# Changing a minibinder against Bacillus subtilis thioredoxin

The binder covers a patch of Bacillus subtilis thioredoxin made of loops and helix ends around an exposed tryptophan, with charged residues at the edges.

Target sequence: AIVKATDQSFSAETSEGVVLADFWAPWCGPCKMIAPVLEELDQEMGDKLKIVKIDVDENQETAGKYGVMSIPTLLVLKDGEVVETSVGFKPKEALQELVNKHL

Starting binder, 67 residues: GRRRELIERFRRIGRKFGRDRRFRIFRATFENLMNNDDLSEEEREDMLENELESFEEYMEEERRRRR

The two are predicted to dock like this:
């Protein structure tokens, strides 16, 4: 499933299992190119992967907490802990590989 | 060339919106694209142009909403 998170919900939404967290903003062109890739991953990975999207313009505390300095930035979290960081645009295969390492 | 024109457009956007809190992340995003070796030069330039256009259009719309 793909879930929208906020500064108030991000910790809870990312606390269990393998989560791919997408830090994005409405003005970010490369972020919009990743959106269809995330839809494909969600369909293919089923219950093995939760995808969380968080808008950094609206949710500055979480971006600051995780040190997100540019977007897109994707984090893989396992049971609430960051295990991978992907900065910048990446193709589907690269993102899938990062997630698969921690399933 | 095209790269030079994109950098000049970035500078103009910076003069207009550089004090906005969003500009810091936008600048870092632009710089990361400039240095993305996984993309061809044409792909990089296309994505840079798209990002500049997207950011500028967004910021202009924000200004109109606040009038």
């Amino acid at each position: 499933a793909i879930v929208k998170a906020t500064d108030q919900s991000f910790s809870a939404e990312t606390s269990e299992g393998v989560v791919l967290a997408d830090f994005w903003a409405p003005w970010c062109g490369p972020c919009k190119m990743i959106a269809p890739v995330l839809e494909e991953l969600d369909q293919e990975m089923g219950d093995k992967l939760k995808i969380v999207k968080i808008d950094v313009d609206e949710n500055q505390e979480t971006a600051g907490k995780y040190g997100v300095m540019s977007i897109p930035t994707l984090l893989v979290l396992k049971d609430g802990e960051v295990v991978e960081t992907s900065v910048g645009f990446k193709p589907k295969e690269a993102l899938q590989e990062l997630v698969n390492k921690h399933l | 060339g095209r790269r030079r024109e994109l950098i000049e457009r970035f500078r103009r956007i910076g003069r207009k919106f550089g004090r906005d809190r969003r500009f810091r992340i936008f600048r870092a995003t632009f710089e990361n694209l400039m240095n993305n070796d996984d993309l061809s030069e044409e792909e990089r330039e296309d994505m840079l142009e798209n990002e500049l256009e997207s950011f500028e259009e967004y910021m202009e719309e924000e200004r109109r909403r606040r009038r």

All structures and outcomes here are computed, and none has been confirmed by experiment. Each design is built on and compared with the reference, the best design so far, initially the starting binder.

## R to K at position 22, D to E at 38, F to Y at 55

Do these changes impair binding to the target?

Result: No, predicted binding is left intact, and the reference stays. Binder position 22 loses its salt bridge to target D57, while E38 forms one with target K90, perhaps in compensation. Either ring at binder position 55 rests against target W27.

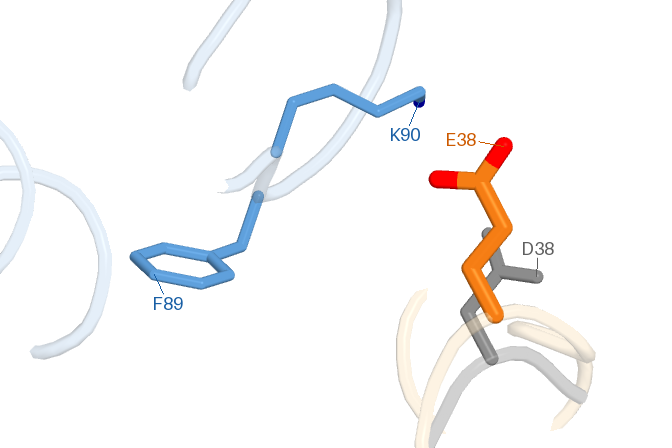
D to E at position 38 near target F89 and K90, with the old side chain gray, the new orange and target residues blue. Only one of the repeated predictions is pictured each time, with dashes for its possible hydrogen bonds; the text goes by what most predictions agree on, which may be fewer bonds.

## S to I at position 54, F to M at 55

Where does this design land relative to the reference?

Result: Below it in the predictions, so it is dropped. Binder S54 hydrogen-bonds to the backbone of target W27, and binder F55 lies against that residue. The changed binder cannot be placed reliably, leaving the cause open.

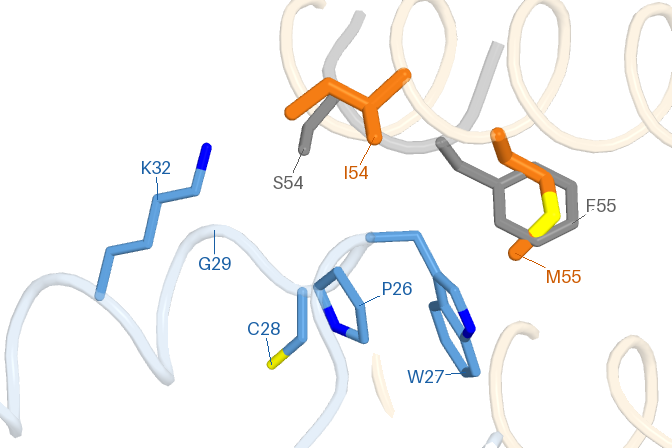
S to I at position 54 and F to M at 55, around target W27.

## K to R at position 16, R to P at 24, E to H at 51

Would these changes strengthen the binder's grip?

Result: Yes, predicted binding is far stronger, and this becomes the reference. Binder H51, like the glutamate, touches target W27 and P30 and hydrogen-bonds to the G29 backbone. Binder positions 16 and 24 make no lasting contact. Removing a negative charge beside nonpolar rings may help, but no single change can be credited.

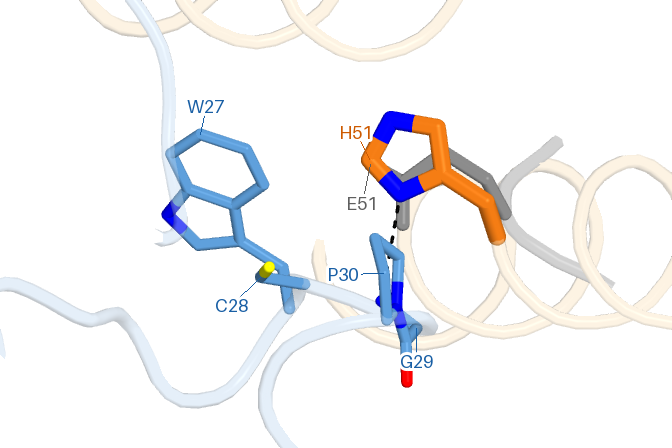
E to H at position 51, beside target W27, G29 and P30.

## A to Y at position 28, N to S at 32

Is this a gain-of-affinity pair?

Result: No, it reduces predicted affinity and is discarded. Binder Y28 reaches target M69 as well as S70, but the shorter binder S32 loses the hydrogen bond to S70. Binder T29 also leaves target P30. The added bulk apparently fails to offset these losses.

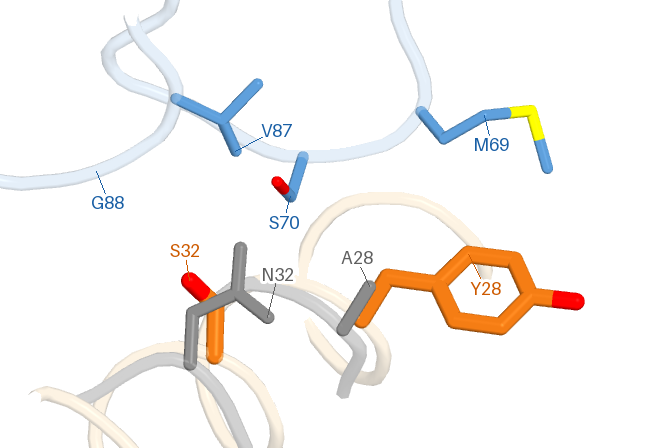
A to Y at position 28 and N to S at 32, near target M69 and S70.

## R to D at position 22, F to E at 55, Y to H at 58

Do these changes make the binder less effective?

Result: Yes, it is predicted to bind far less well, and the reference stands. Target D57 loses its salt bridges with binder positions 21 and 22 and its hydrogen bond with position 58. Binder D22 may repel D57, while E55 puts a charge where a ring lay against target W27.

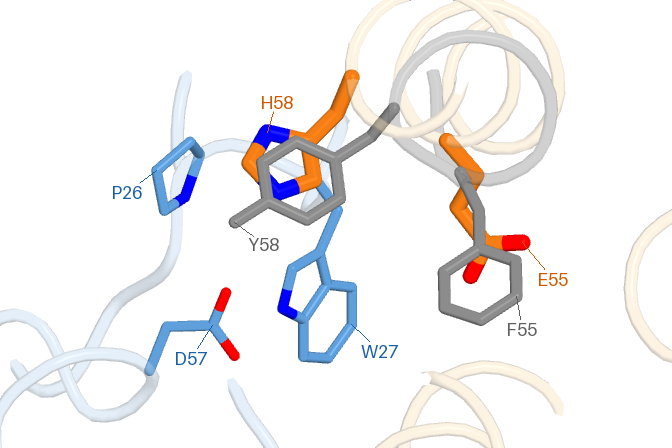
Y to H at position 58 and F to E at 55, with target P26, W27 and D57.

## I to M at position 25, N to F at 50

Suppose both changes were present. Would this be a poorer binder?

Result: No, it is predicted to be a better one and becomes the reference. Flexible binder M25 keeps target W27, S70 and I71 and adds M69. Where asparagine only grazed target G29, binder F50 covers target G29, K32 and M33. Wider nonpolar contact plausibly explains the gain.

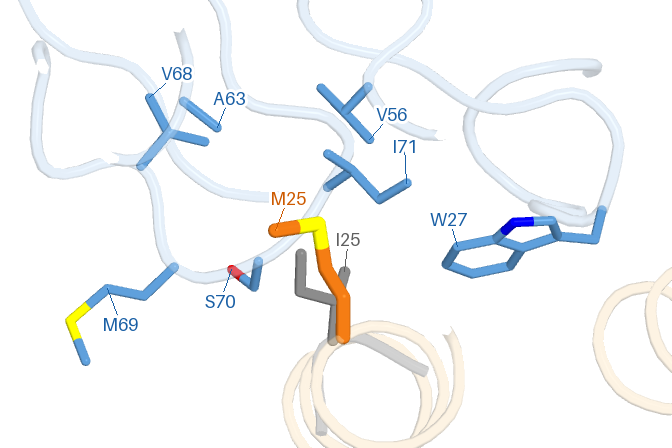
I to M at position 25, among target W27, M69, S70 and I71.

## R to K at position 21, M to I at 47, Y to L at 58

Does this trio impair binding?

Result: Yes, predicted binding is severely impaired, and the changes are dropped. Binder K21 and L58 both lose polar bonds to target D57, and L58 no longer reaches target P26. Branched binder I47 loses target F89. Shorter reach may matter at all three positions.

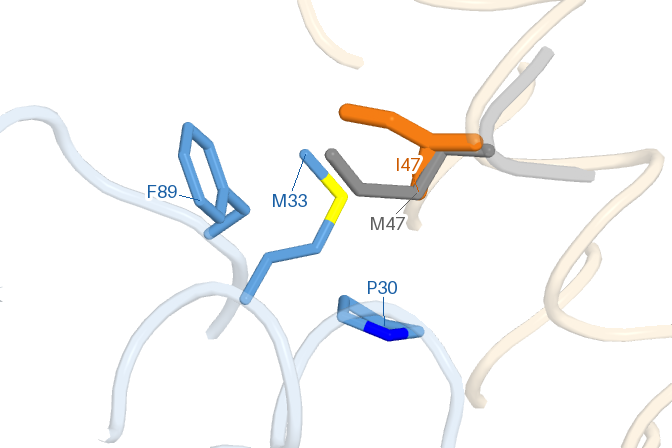
M to I at position 47, near target P30, M33 and F89.

## E to R at position 8, N to D at 32, F to Y at 55

Where does this design stand against the reference?

Result: On par in predicted binding, so the reference stays. Binder D32 preserves the hydrogen bond to target S70, and binder Y55 again supplies a ring against target W27. Binder position 8 has no persistent contact.

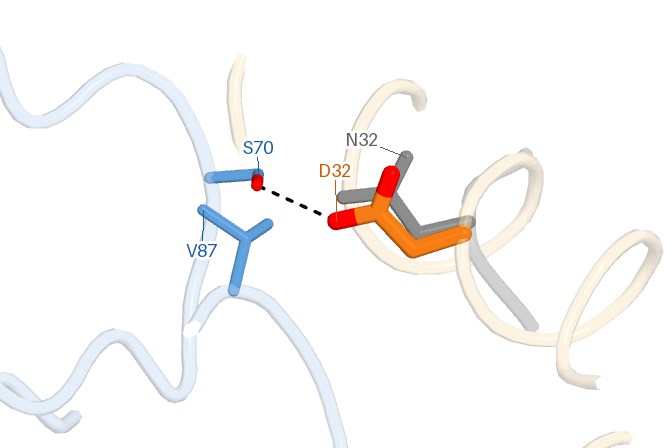
N to D at position 32, beside target S70 and V87.

## R to Y at position 21, E to V at 31, D to H at 38

Would these changes tighten the hold on the target?

Result: Yes, slightly in the predictions, making this the reference. Binder Y21 keeps target Q60 but gives up the bonds to D57. Binder H38 trades a salt bridge with target K90 for packing against it, and binder V31 makes no regular contact. Binder M25 gains target V68, but these mixed exchanges do not clearly explain the improvement.

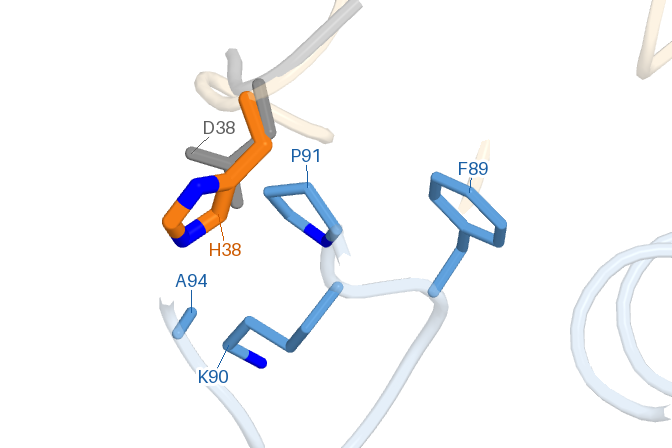
D to H at position 38, near target K90 and P91.

## R to Y at position 11, Y to R at 21

Do these changes bring a gain in affinity?

Result: No, predicted affinity is essentially unchanged, and neither is kept. Binder R21 restores the salt bridge and backbone hydrogen bond to target D57, while binder M25 loses target V68. Binder position 11 stays off the interface. The restored bonds appear optional here.

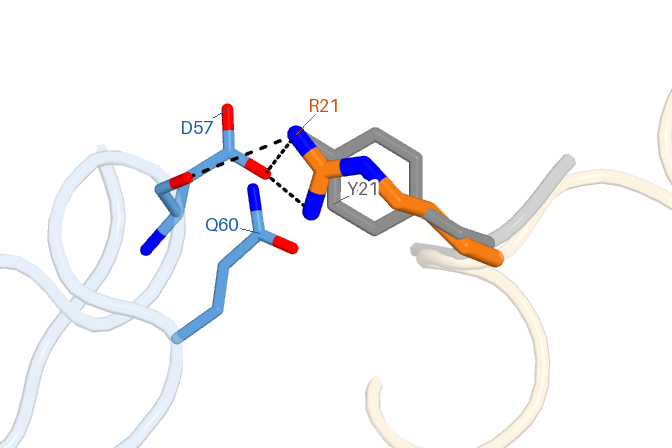
Y to R at position 21, with target D57 and Q60.

## Y to R at position 21, M to I at 25

Does this pair render the binder less effective?

Result: No, it is predicted to be about equally effective, and the reference holds. Binder I25 loses target V56, V68 and M69, while binder R21 regains its salt bridge to target D57. The effects may cancel, or both may be small.

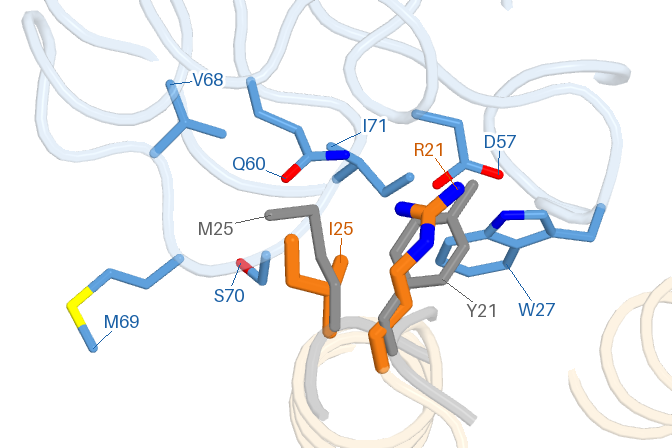
M to I at position 25 and Y to R at 21, near target W27, D57 and M69.

## F to Y at position 26, T to F at 29, M to W at 47

Suppose all three were present. Would binding be poorer?

Result: Yes, predicted binding is far poorer, so none is kept. In the reference, binder F26 touches target W27, and binder T29 and M47 both touch target P30. Larger side chains might crowd this area, but there is no dependable model of the complex to show it.

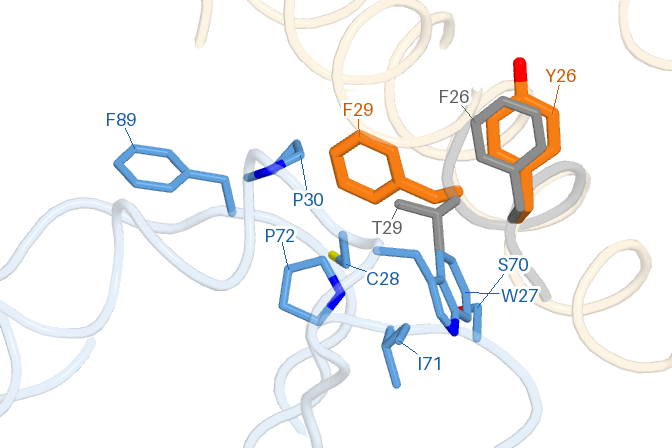
T to F at position 29 and F to Y at 26, around target W27, P30 and I71.

## T to F at position 29, N to D at 36, Y to F at 58

Do these changes impair binding?

Result: Yes, predicted binding falls sharply, and the reference remains. Binder F29 touches more residues but loses threonine's hydrogen bond to the target I71 backbone. Binder D36, lacking asparagine's amide donor, loses the bond to the target F89 backbone. These losses are the likelier causes, since binder F58 still meets target P26 and W27.

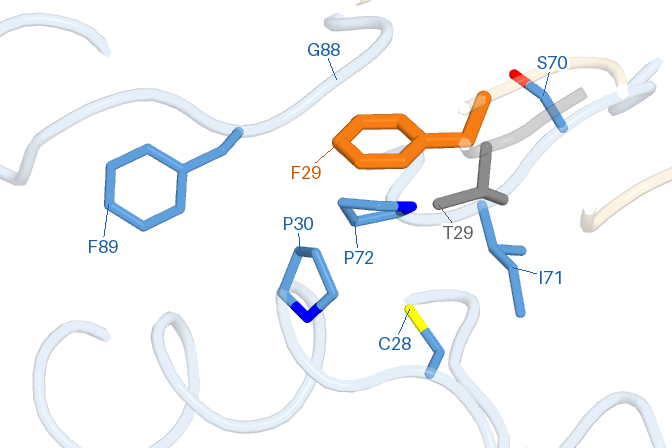
T to F at position 29, among target P30, I71, P72 and G88.

## F to V at position 26, A to W at 28, F to W at 50

Where does this design fall relative to the reference?

Result: Far below it in predicted binding, so it is set aside. Each changed position keeps its partners, yet binder M25 loses target S70 and I71, and binder R22 loses its salt bridge to target D57. The altered side-chain sizes may shift how the binder sits.

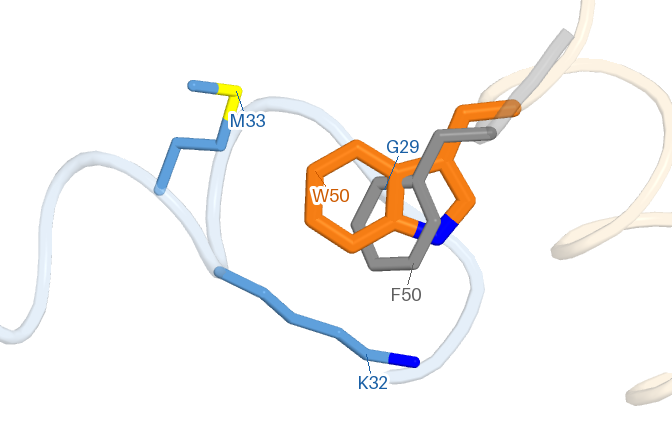
F to W at position 50, beside target G29, K32 and M33.

## R to L at position 22, H to F at 38

Would this pair strengthen the grip?

Result: No, it weakens the modelled grip and is dropped. Binder L22 cannot form a salt bridge with target D57 and no longer reaches W27. That probably outweighs the new contact between binder F38 and target A94.

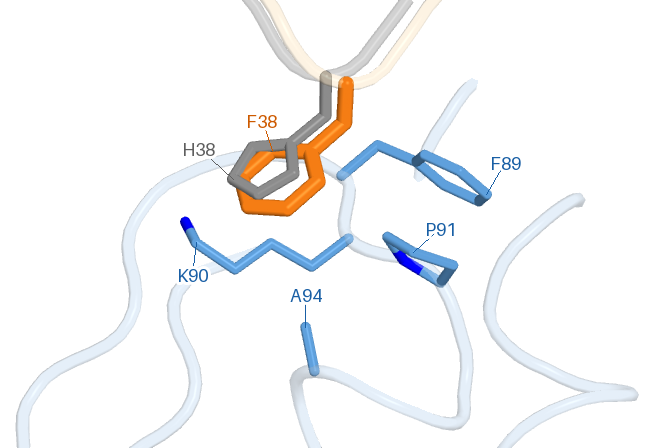
H to F at position 38, near target K90, P91 and A94.

## H to Y at position 38, S to N at 54, Y to F at 58

Is this a gain-of-affinity combination?

Result: No, computed affinity is about the same, and the reference stays. Binder Y38 adds target A94, and binder N54 adds target W27 while keeping a hydrogen bond to K32. Binder F50 loses target M33. Binder F58 retains its contacts, suggesting the tyrosine hydroxyl is dispensable.

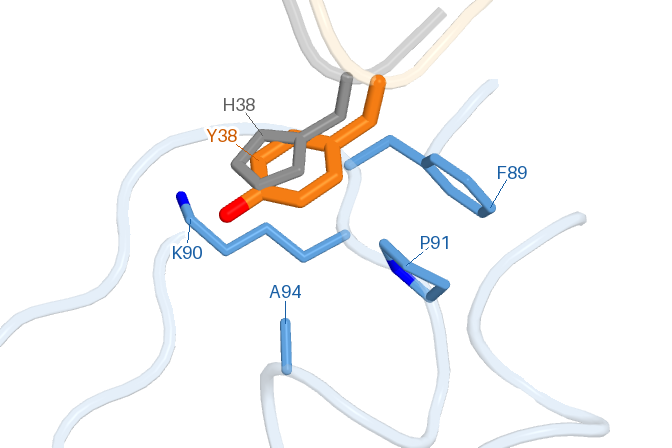
H to Y at position 38, near target K90, P91 and A94.

## The best design and what the target favors

The best design is predicted to bind far better than the start. It carries K to R at position 16, R to Y at 21, R to P at 24, I to M at 25, E to V at 31, D to H at 38, N to F at 50 and E to H at 51.

Final sequence: GRRRELIERFRRIGRRFGRDYRFPMFRATFVNLMNNDHLSEEEREDMLEFHLESFEEYMEEERRRRR

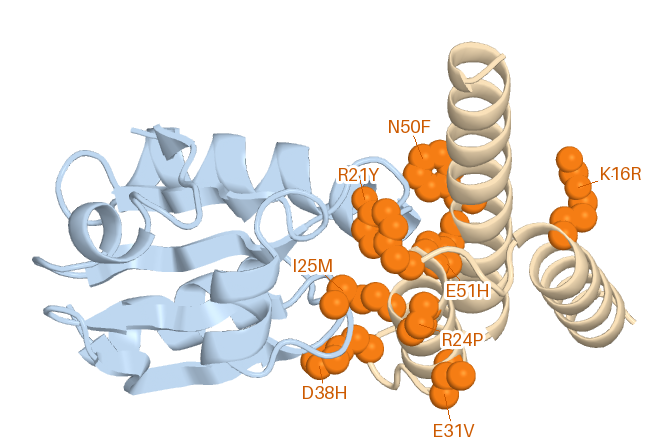
The final complex, with the target pale blue, the binder pale orange and side chains that differ from the start as orange spheres.

The predictions favor surrounding target W27 and P30 with rings and nonpolar chains: aromatics at binder positions 26, 55 and 58, histidine at 51, and methionine or isoleucine at 25. Binder M47 and F50 extend this cover across target M33.

They also favor a few polar anchors: binder R22 against target D57, and binder T29 and N36 against the target backbone. Binder positions 21 and 38 accept varied side chains.

Designs fare worse in the predictions with acids at binder positions 22 and 55, bulky rings at 28 or 29, or no ring at 26, 55 or 58. Because the changes come in groups, each of these preferences remains an inference.